# Antibody Fv variants against a cyclic nucleotide-binding domain-containing protein

The target was a cyclic nucleotide-binding domain-containing protein from Betaproteobacteria.

Target sequence: MSNFQIEEFSAGQTIFKLGDPATHLYFLEKGEVELIDKNERVFGVIPQGQSFGEAAILSGGIRGASIRAKGDVLCKKINNQEAAELLSTYSPLLVVIMEALLLQQTMNNAVKNT

Starting Fv, numbered sequentially along each chain: VH: EVQLEQSGAELMKPGASVKISCKATGYNFTLYMIEWIKQRPGHSLEWIGEIYVGSGKTYYNEKVKGKVTFTADASSNTAYMQLSSLTSEDSAVYYCARYSKDGNYWGQGTTLTVSS VL: DIELTQSPATLSVTPGDSVSLSCRASQSVETLLHWYQQKSHESPRLLIKYATTRLSGIPSRFSGSGSGTDFTLSINSVETEDFGVYFCQQINSYPYTFGGGTKLDIK

Modelled complex:
């Protein structure tokens, strides 16, 4: 249960870029982050209390958007291996459900970027 | 430099409502949140909740639901906390604060006294 | 809600003494524990974030340790400006909660 790392980001700092390998899952503890598309447009804001970077759950997952700190931001993060371990402590079915939802989200994002 | 300046002390009667202000200077107000903390005399600090100024998202401690409302006015760089149906248990010093990676910033506090 | 229990409630010491203040959480808060100092008639001041990280401008005589449920704030060689009340706060889970405080008094 104590596999989280804490990382803070300053306003305007990039957390990860579109196309990067998805190595970590993030939980937004304080602050907000912006979702940025391939054309450098902000297309969403993730509020405090939510997660982002869920592509880390997928084997070989790739970042589908860039994420930038809107103001100062506090995150908990888990590498992809630790994320898989965390999910497996509850049920293999949860992993299957999460992968299906992430696939659907990836397809929806591809449609929006066309 | 970041500063949070709160409105002055309030003396109120039970059942009334009051609105406490927190004016922010020295940073881009709409990028950050403002949180509110209560301290009754002889008691510890109590987190009331927070507002993200740009998005308008609010988060309240369950214990104050229905009592407290947060708002913000980006044009005046001011956050507000309204307390309704005041009782003597609402008598306290109220602080606004802002999270920062380099340390928290706090207002000077606003004393609210509710007496019959 | 996560309860934070601070002990002792009051410490009476002479400048130059070294002290340790305890904060115990009702469940693990990992390292998401802050320490504040509040002097009379002042707003709280953040001293230590994330259990161990001292803020810029905080004297090195202040240090924090612990993780999980047991946390300690240490003040090595107390100075007269250090008297006041010390609070711990957890930010691991909603709602954020504070301990009851430890008052550091001059003997």
């Amino acid at each position: 249960m104590s596999n989280f790392q804490i990382e803070e980001f300053s306003a305007g700092q990039t957390i990860f870029k579109l196309g990067d390998p998805a190595t970590h899952l993030y939980f937004l503890e304080k602050g907000e982050v912006e979702l940025i598309d391939k054309n450098e447009r902000v297309f969403g804001v993730i509020p405090q209390g939510q997660s982002f970077g869920e592509a880390a759950i997928l084997s070989g997952g790739i970042r589908g958007a860039s994420i930038r700190a809107k103001g100062d931001v506090l995150c908990k993060k888990i590498n992809n291996q630790e994320a898989a371990e965390l999910l497996s402590t509850y049920s293999p079915l949860l992993v299957v459900i999460m992968e299906a939802l992430l696939l659907q989200q990836t397809m929806n994002n591809a449609v929006k970027n066309t | 430099e970041v500063q949070l300046e709160q409105s002055g002390a309030e003396l109120m009667k039970p059942g009334a409502s009051v609105k406490i202000s927190c004016k922010a200077t020295g940073y881009n107000f709409t990028l950050y949140m403002i949180e509110w903390i209560k301290q009754r005399p002889g008691h510890s600090l109590e987190w009331i909740g927070e507002i993200y100024v740009g998005s308008g998202k609010t988060y309240y401690n369950e214990k104050v639901k229905g009592k407290v409302t947060f708002t913000a006015d980006a044009s005046s760089n001011t956050a507000y906390m309204q307390l309704s149906s005041l009782t003597s248990e609402d008598s306290a010093v109220y602080y606004c604060a802002r999270y920062s990676k380099d340390g928290n910033y706090w207002g000077q506090g606003t004393t609210l006294t509710v007496s019959s | 809600d996560i309860e934070l229990t601070q002990s002792p409630a009051t410490l009476s010491v002479t400048p130059g003494d070294s002290v340790s203040l305890s904060c115990r959480a009702s469940q693990s808060v990992e390292t998401l524990l802050h320490w504040y100092q509040q002097k009379s008639h002042e707003s709280p001041r953040l001293l230590i974030k994330y259990a161990t990280t001292r803020l810029s401008g905080i004297p090195s005589r202040f240090s924090g340790s612990g993780s999980g449920t047991d946390f300690t704030l240490s003040i090595n060689s107390v100075e007269t400006e250090d008297f006041g009340v010390y609070f711990c706060q957890q930010i691991n889970s909603y709602p954020y909660t504070f301990g009851g405080g430890t008052k550091l008094d001059i003997k």

Nothing was assayed; all structures and effects on binding were predicted by a model.

## Heavy L31D/G54Y and light I91F

Heavy L31 (CDR-H1) lay against target K70, which heavy G54 (CDR-H2) only grazed; light I91 (CDR-L3) grazed target E29 and L74. The variant was predicted to bind better than the starting design and became the incumbent.

Heavy D31 formed a salt bridge with target K70 and a backbone hydrogen bond with G71. Heavy Y54 rested on target V45 and K70, and light F91 on target L74. Giving the lysine both a countercharge and an aromatic surface plausibly helped, although no change was isolated.

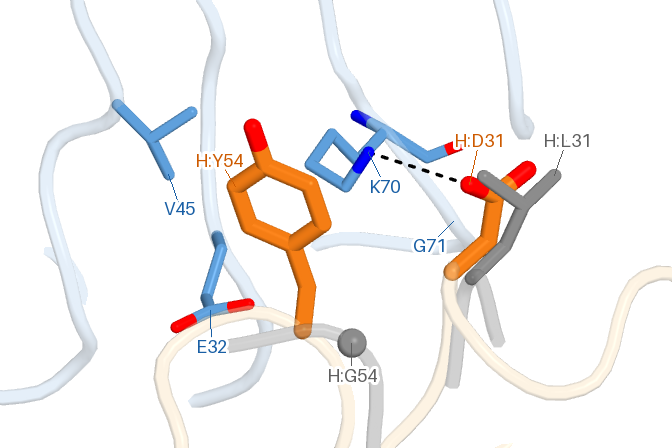
Heavy L31D/G54Y, with old side chains in gray, new ones in orange, and target E32, V45, K70 and G71 in blue. In every panel, a dashed line is a polar contact in that particular model; the discussion ignores those that don't recur across predictions.

## Heavy Y54E/S55D

In CDR-H2, heavy Y54 covered target V45 and K70, and heavy S55 hydrogen-bonded to target E32. The variant's predicted affinity came out far behind the incumbent's, and it was discarded.

No reliable binding geometry emerged. Two new carboxylates near target E32 may have been repelled.

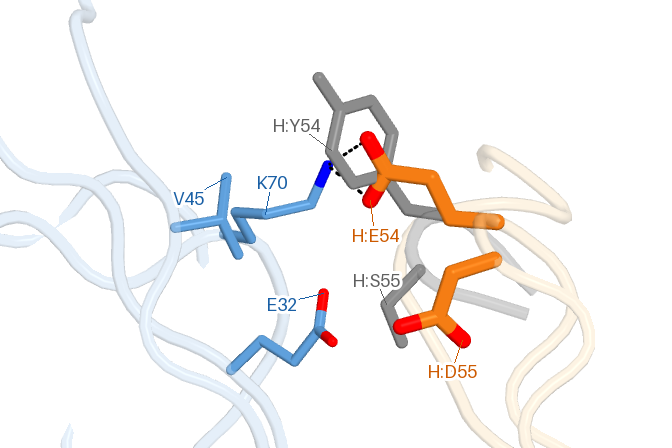
Heavy Y54E/S55D with target E32, V45 and K70.

## Heavy Y54E/N104S and light E30D

Heavy Y54 contacted target V45 and K70, heavy N104 (CDR-H3) had no stable partner, and light E30 (CDR-L1) brushed target K76. Together the changes appeared highly detrimental to modelled binding and were dropped.

The model could not place this Fv with confidence, leaving no contacts to interpret. Heavy Y54E, shared with the previous variant, was the likeliest suspect.

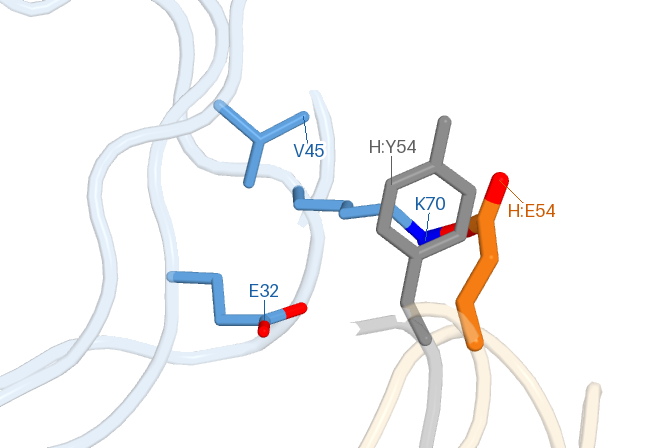
Heavy Y54E with target E32, V45 and K70.

## Heavy E35L and light Y96I

Heavy E35 (CDR-H1) formed a salt bridge with target K30, and light Y96 (CDR-L3) lay against the same lysine. With both changes in place, predicted binding was weaker than for the incumbent, which was retained.

Both aliphatic replacements scarcely reached target K30. Heavy M33 gained contact with it, but heavy Y32 and Y99 lost hydrogen bonds to target D72 and E8, respectively. Hydrophobic contact probably could not replace the lysine's charged partner.

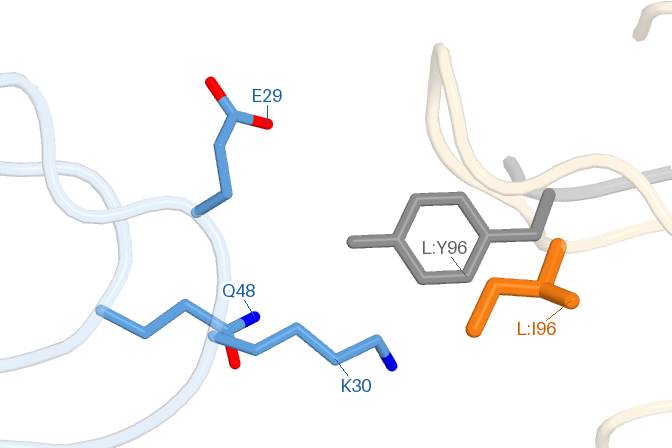
Light Y96I with target E29, K30 and Q48.

## Heavy Y54E/S55Y

These changes replaced the heavy Y54 ring on target V45 and K70 and the heavy S55 hydroxyl bonded to target E32. The variant was predicted to bind far worse than the incumbent and was set aside.

Its placement on the target was uncertain. A tyrosine one position along apparently did not substitute for heavy Y54.

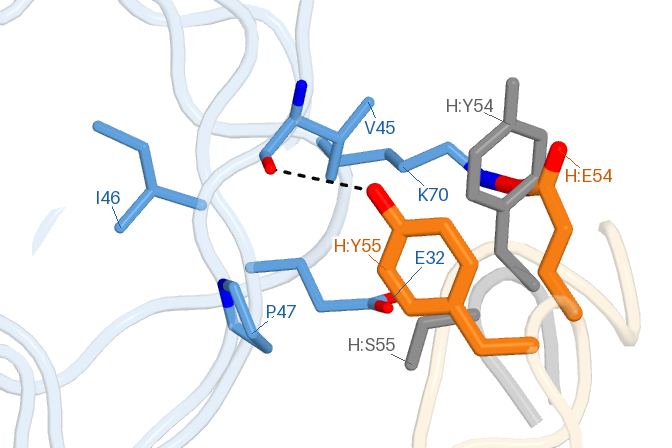
Heavy Y54E/S55Y with target E32, V45, I46, P47 and K70.

## Heavy Y54E and light E30H

Heavy Y54 sat on target V45 and K70, while light E30 made marginal contact with target K76. Computed affinity came out behind the incumbent's, and neither change was kept.

Light H30 met target F4. Heavy E54 formed a salt bridge with target K70, but heavy D31 lost its own, and heavy S55 and S100 lost hydrogen bonds to target E32 and D72. The glutamate seemingly traded one salt bridge for another while giving up aromatic packing.

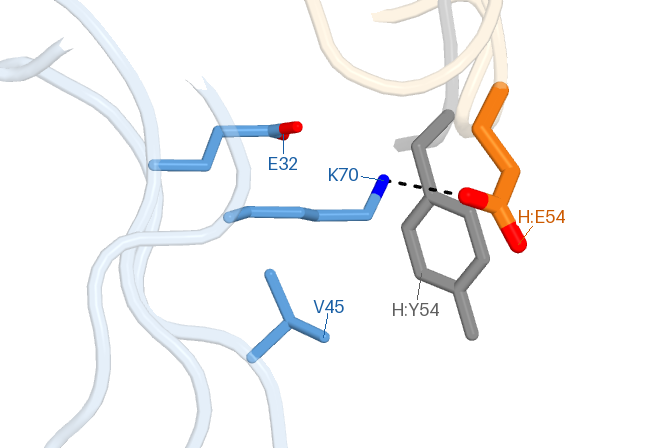
Heavy Y54E beside target E32, V45 and K70.

## Heavy Y52S/N104Y

Heavy Y52 (CDR-H2) lay across target G31, E32 and Q48 and hydrogen-bonded to the G31 backbone; heavy N104 made no lasting contact. The pair appeared beneficial to predicted binding, and the variant became the incumbent.

Heavy S52 took over from heavy S55 in hydrogen-bonding to target E32, and heavy Y104 bonded to target K30. Heavy M33 settled against target E32 and Q48, while heavy K57 left target P47. The small serine may have allowed closer seating and the tyrosine supplied reach, but their contributions were not separated.

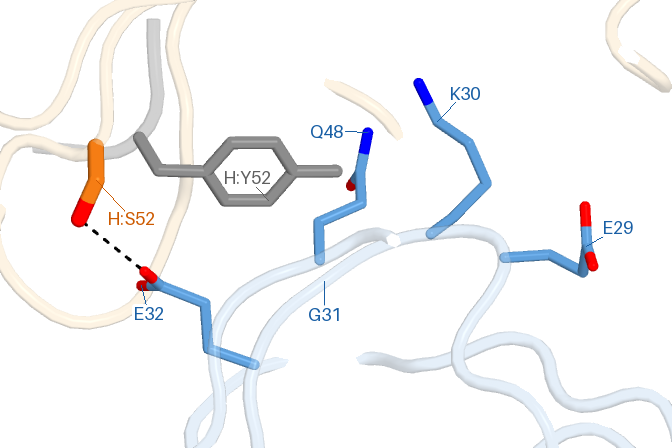
Heavy Y52S with target E29, K30, G31, E32 and Q48.

## Heavy S100N and light Y94R

Heavy S100 (CDR-H3) hydrogen-bonded to target D72, and light Y94 (CDR-L3) to target Q48. Modelled binding worsened, so the incumbent stood.

Light R94 gained a salt bridge and a backbone contact with target E29. However, heavy N100 hardly touched target D72, heavy E50 lost its salt bridge to target K30, and heavy K101 left target S10. These losses probably outweighed the new charge pair.

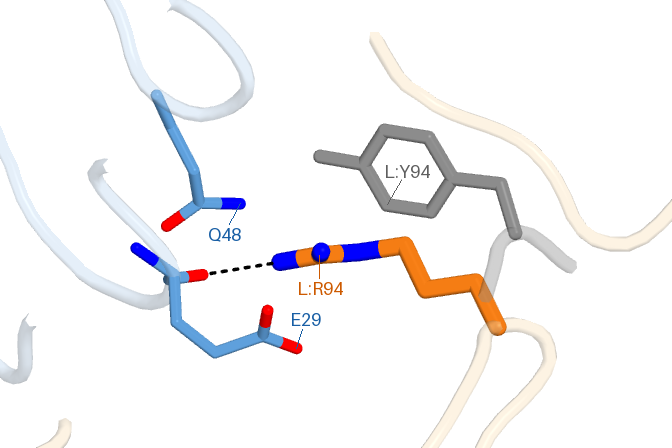
Light Y94R with target E29 and Q48.

## Light Y50H/Y96E

Light Y50 (CDR-L2) covered target I6, E8 and L74 and hydrogen-bonded to E8; light Y96 by now only skimmed target E29 and K30. After these changes, the Fv showed a predicted gain in affinity and became the incumbent.

Light H50 kept the packing without the hydrogen bond. Light E96 formed a salt bridge with target K30 as heavy E50 lost its own; light F91 also met that lysine, and heavy Y99 bonded to the target V73 backbone. A better-placed countercharge for target K30 was a plausible explanation.

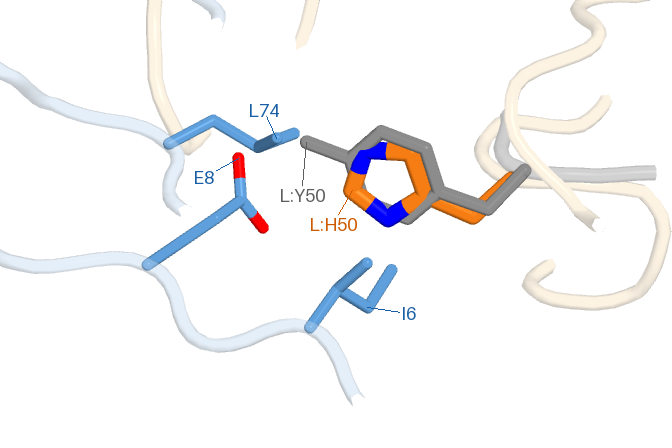
Light Y50H with target I6, E8 and L74.

## Light H50Y/F91I

Both changes restored starting residues. Light H50 contacted target I6, E8 and L74, and light F91 contacted target K30 and L74. The variant was predicted to bind about as well as the incumbent, which stayed.

Light Y50 recovered its hydrogen bond to target E8. Light I91 touched target K30 alone, and heavy E50 regained its salt bridge there. Either both positions tolerated both residues, or opposing effects cancelled.

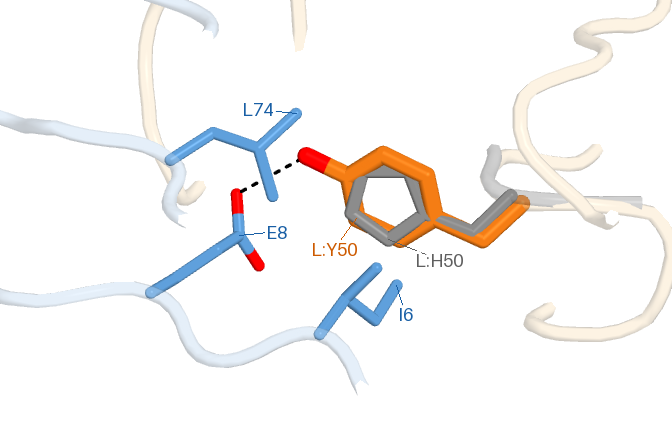
Light H50Y with target I6, E8 and L74.

## Light S28W/E30Y

In CDR-L1, light S28 had no regular contact. Light E30 now touched target N3, hydrogen-bonded to the F4 backbone and formed a salt bridge with K76. Predicted affinity came out even with the incumbent's, and the changes were not adopted.

Light W28 found no partner, light Y30 leaned on target F4, and light H50 lost contact with target I6. The new packing may have offset the lost interactions, or this edge contributed little.

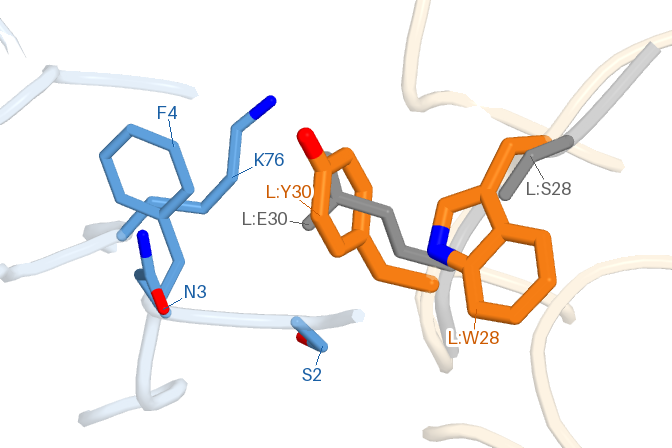
Light S28W/E30Y with target S2, N3, F4 and K76.

## Heavy E50M/S52T and light F91R

Heavy E50 and S52 (CDR-H2) hydrogen-bonded to target Q48 and E32, respectively, and light F91 rested on target K30 and L74. The combination appeared severely detrimental to computed binding and was rejected.

No dependable complex was obtained. An arginine beside target K30 could have been repelled, although either heavy-chain change might also have disturbed a hydrogen bond.

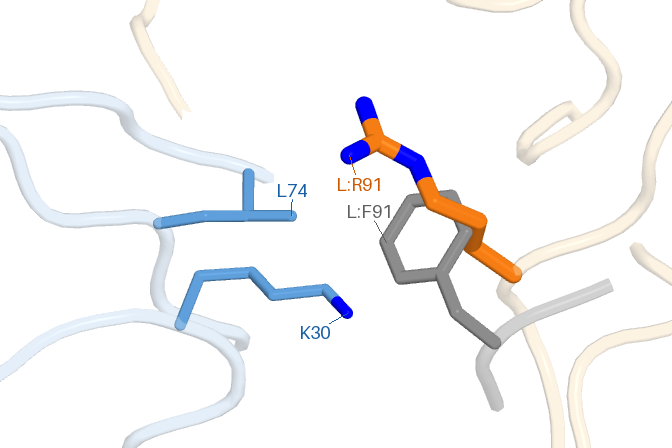
Light F91R with target K30 and L74.

## Heavy D31G/K101D

Heavy D31 paired with target K70 and bonded to the G71 backbone. Heavy K101 (CDR-H3) lay along target E8 and D72, hydrogen-bonding to S10 and, through its backbone, to D72. With these changes, predicted binding was far weaker than for the incumbent, which remained.

The binding geometry was unresolved. Removing a salt bridge while placing an aspartate between two target acids probably spoiled the charge match.

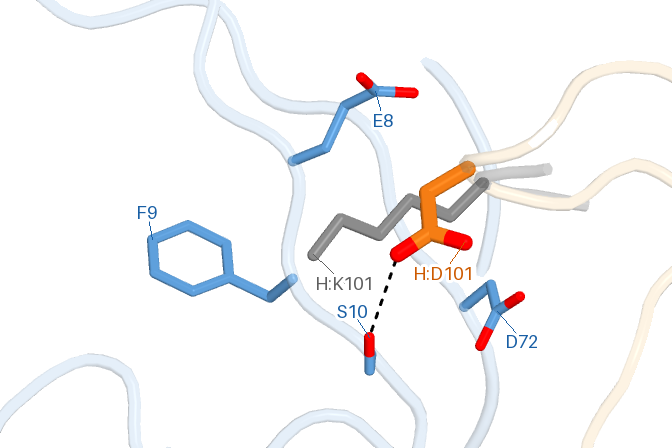
Heavy K101D with target E8, F9, S10 and D72.

## Heavy Y54T and light H50S

Heavy Y54 covered target V45 and K70, and light H50 covered target I6, E8 and L74. Predicted binding worsened relative to the incumbent, and both rings were retained.

Heavy T54 touched and hydrogen-bonded to target K70 but missed V45, while light S50 only grazed target L74. Small polar residues probably buried too little of these hydrophobic patches.

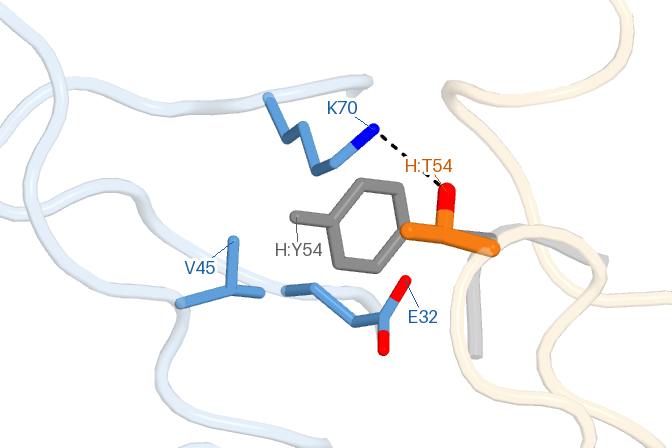
Heavy Y54T with target E32, V45 and K70.

## Heavy Y99R/Y104S

In CDR-H3, heavy Y99 contacted target K30, D72 and V73 and hydrogen-bonded to E8 and the V73 backbone; heavy Y104 bonded to target K30. After these changes, the Fv showed a large predicted loss in affinity relative to the incumbent and was discarded.

Heavy R99 touched only target K30, heavy S104 had no stable contact, and heavy E35 lost its salt bridge. Lost tyrosine contacts and a positive charge beside the lysine were both likely contributors.

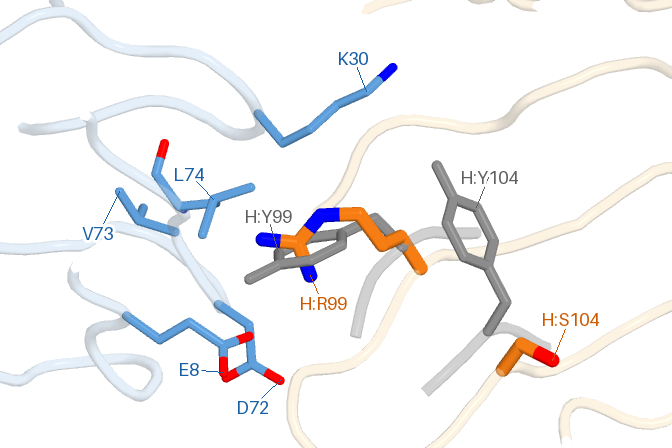
Heavy Y99R/Y104S with target E8, K30, D72, V73 and L74.

## Final design and target preferences

The best design carried heavy L31D/Y52S/G54Y/N104Y and light Y50H/I91F/Y96E. It was predicted to bind far better than the starting Fv, with a confidently modelled interface.

Final sequence: VH: EVQLEQSGAELMKPGASVKISCKATGYNFTDYMIEWIKQRPGHSLEWIGEISVYSGKTYYNEKVKGKVTFTADASSNTAYMQLSSLTSEDSAVYYCARYSKDGYYWGQGTTLTVSS VL: DIELTQSPATLSVTPGDSVSLSCRASQSVETLLHWYQQKSHESPRLLIKHATTRLSGIPSRFSGSGSGTDFTLSINSVETEDFGVYFCQQFNSYPETFGGGTKLDIK

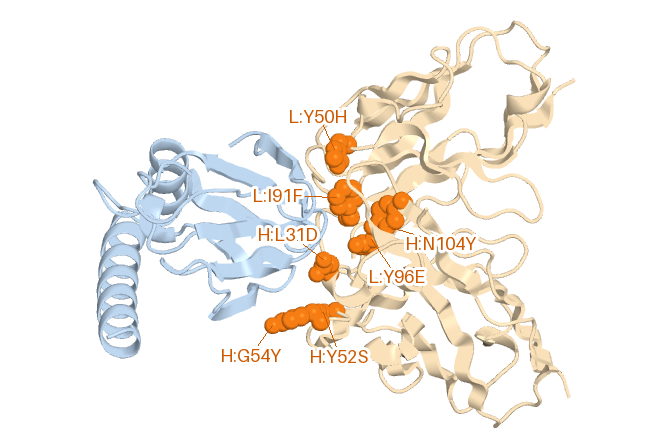
The final complex, with the target in pale blue, the Fv in pale orange and side chains differing from the start as orange spheres.

The predictions favored acidic and aromatic side chains around two target lysines, although changes were only ever compared in groups. Target K30 was served by heavy E35 and light E96, together with heavy Y99 and Y104. Target K70 was served by heavy D31 and by heavy Y54, which also covered target V45.

Elsewhere, the favored designs had small hydrogen-bond donors at heavy 52 and 100, facing target E32 and D72, and a lysine at heavy 101 near target E8 and D72. Histidine or tyrosine suited light 50, phenylalanine or isoleucine suited light 91, and light 28 and 30 appeared tolerant.

The predictions disfavored combinations that put glutamate at heavy 54, aspartate at heavy 101, arginine beside target K30, or leucine in place of heavy E35. They also disfavored trading the interface rings at heavy 54 and light 50 for small polar residues.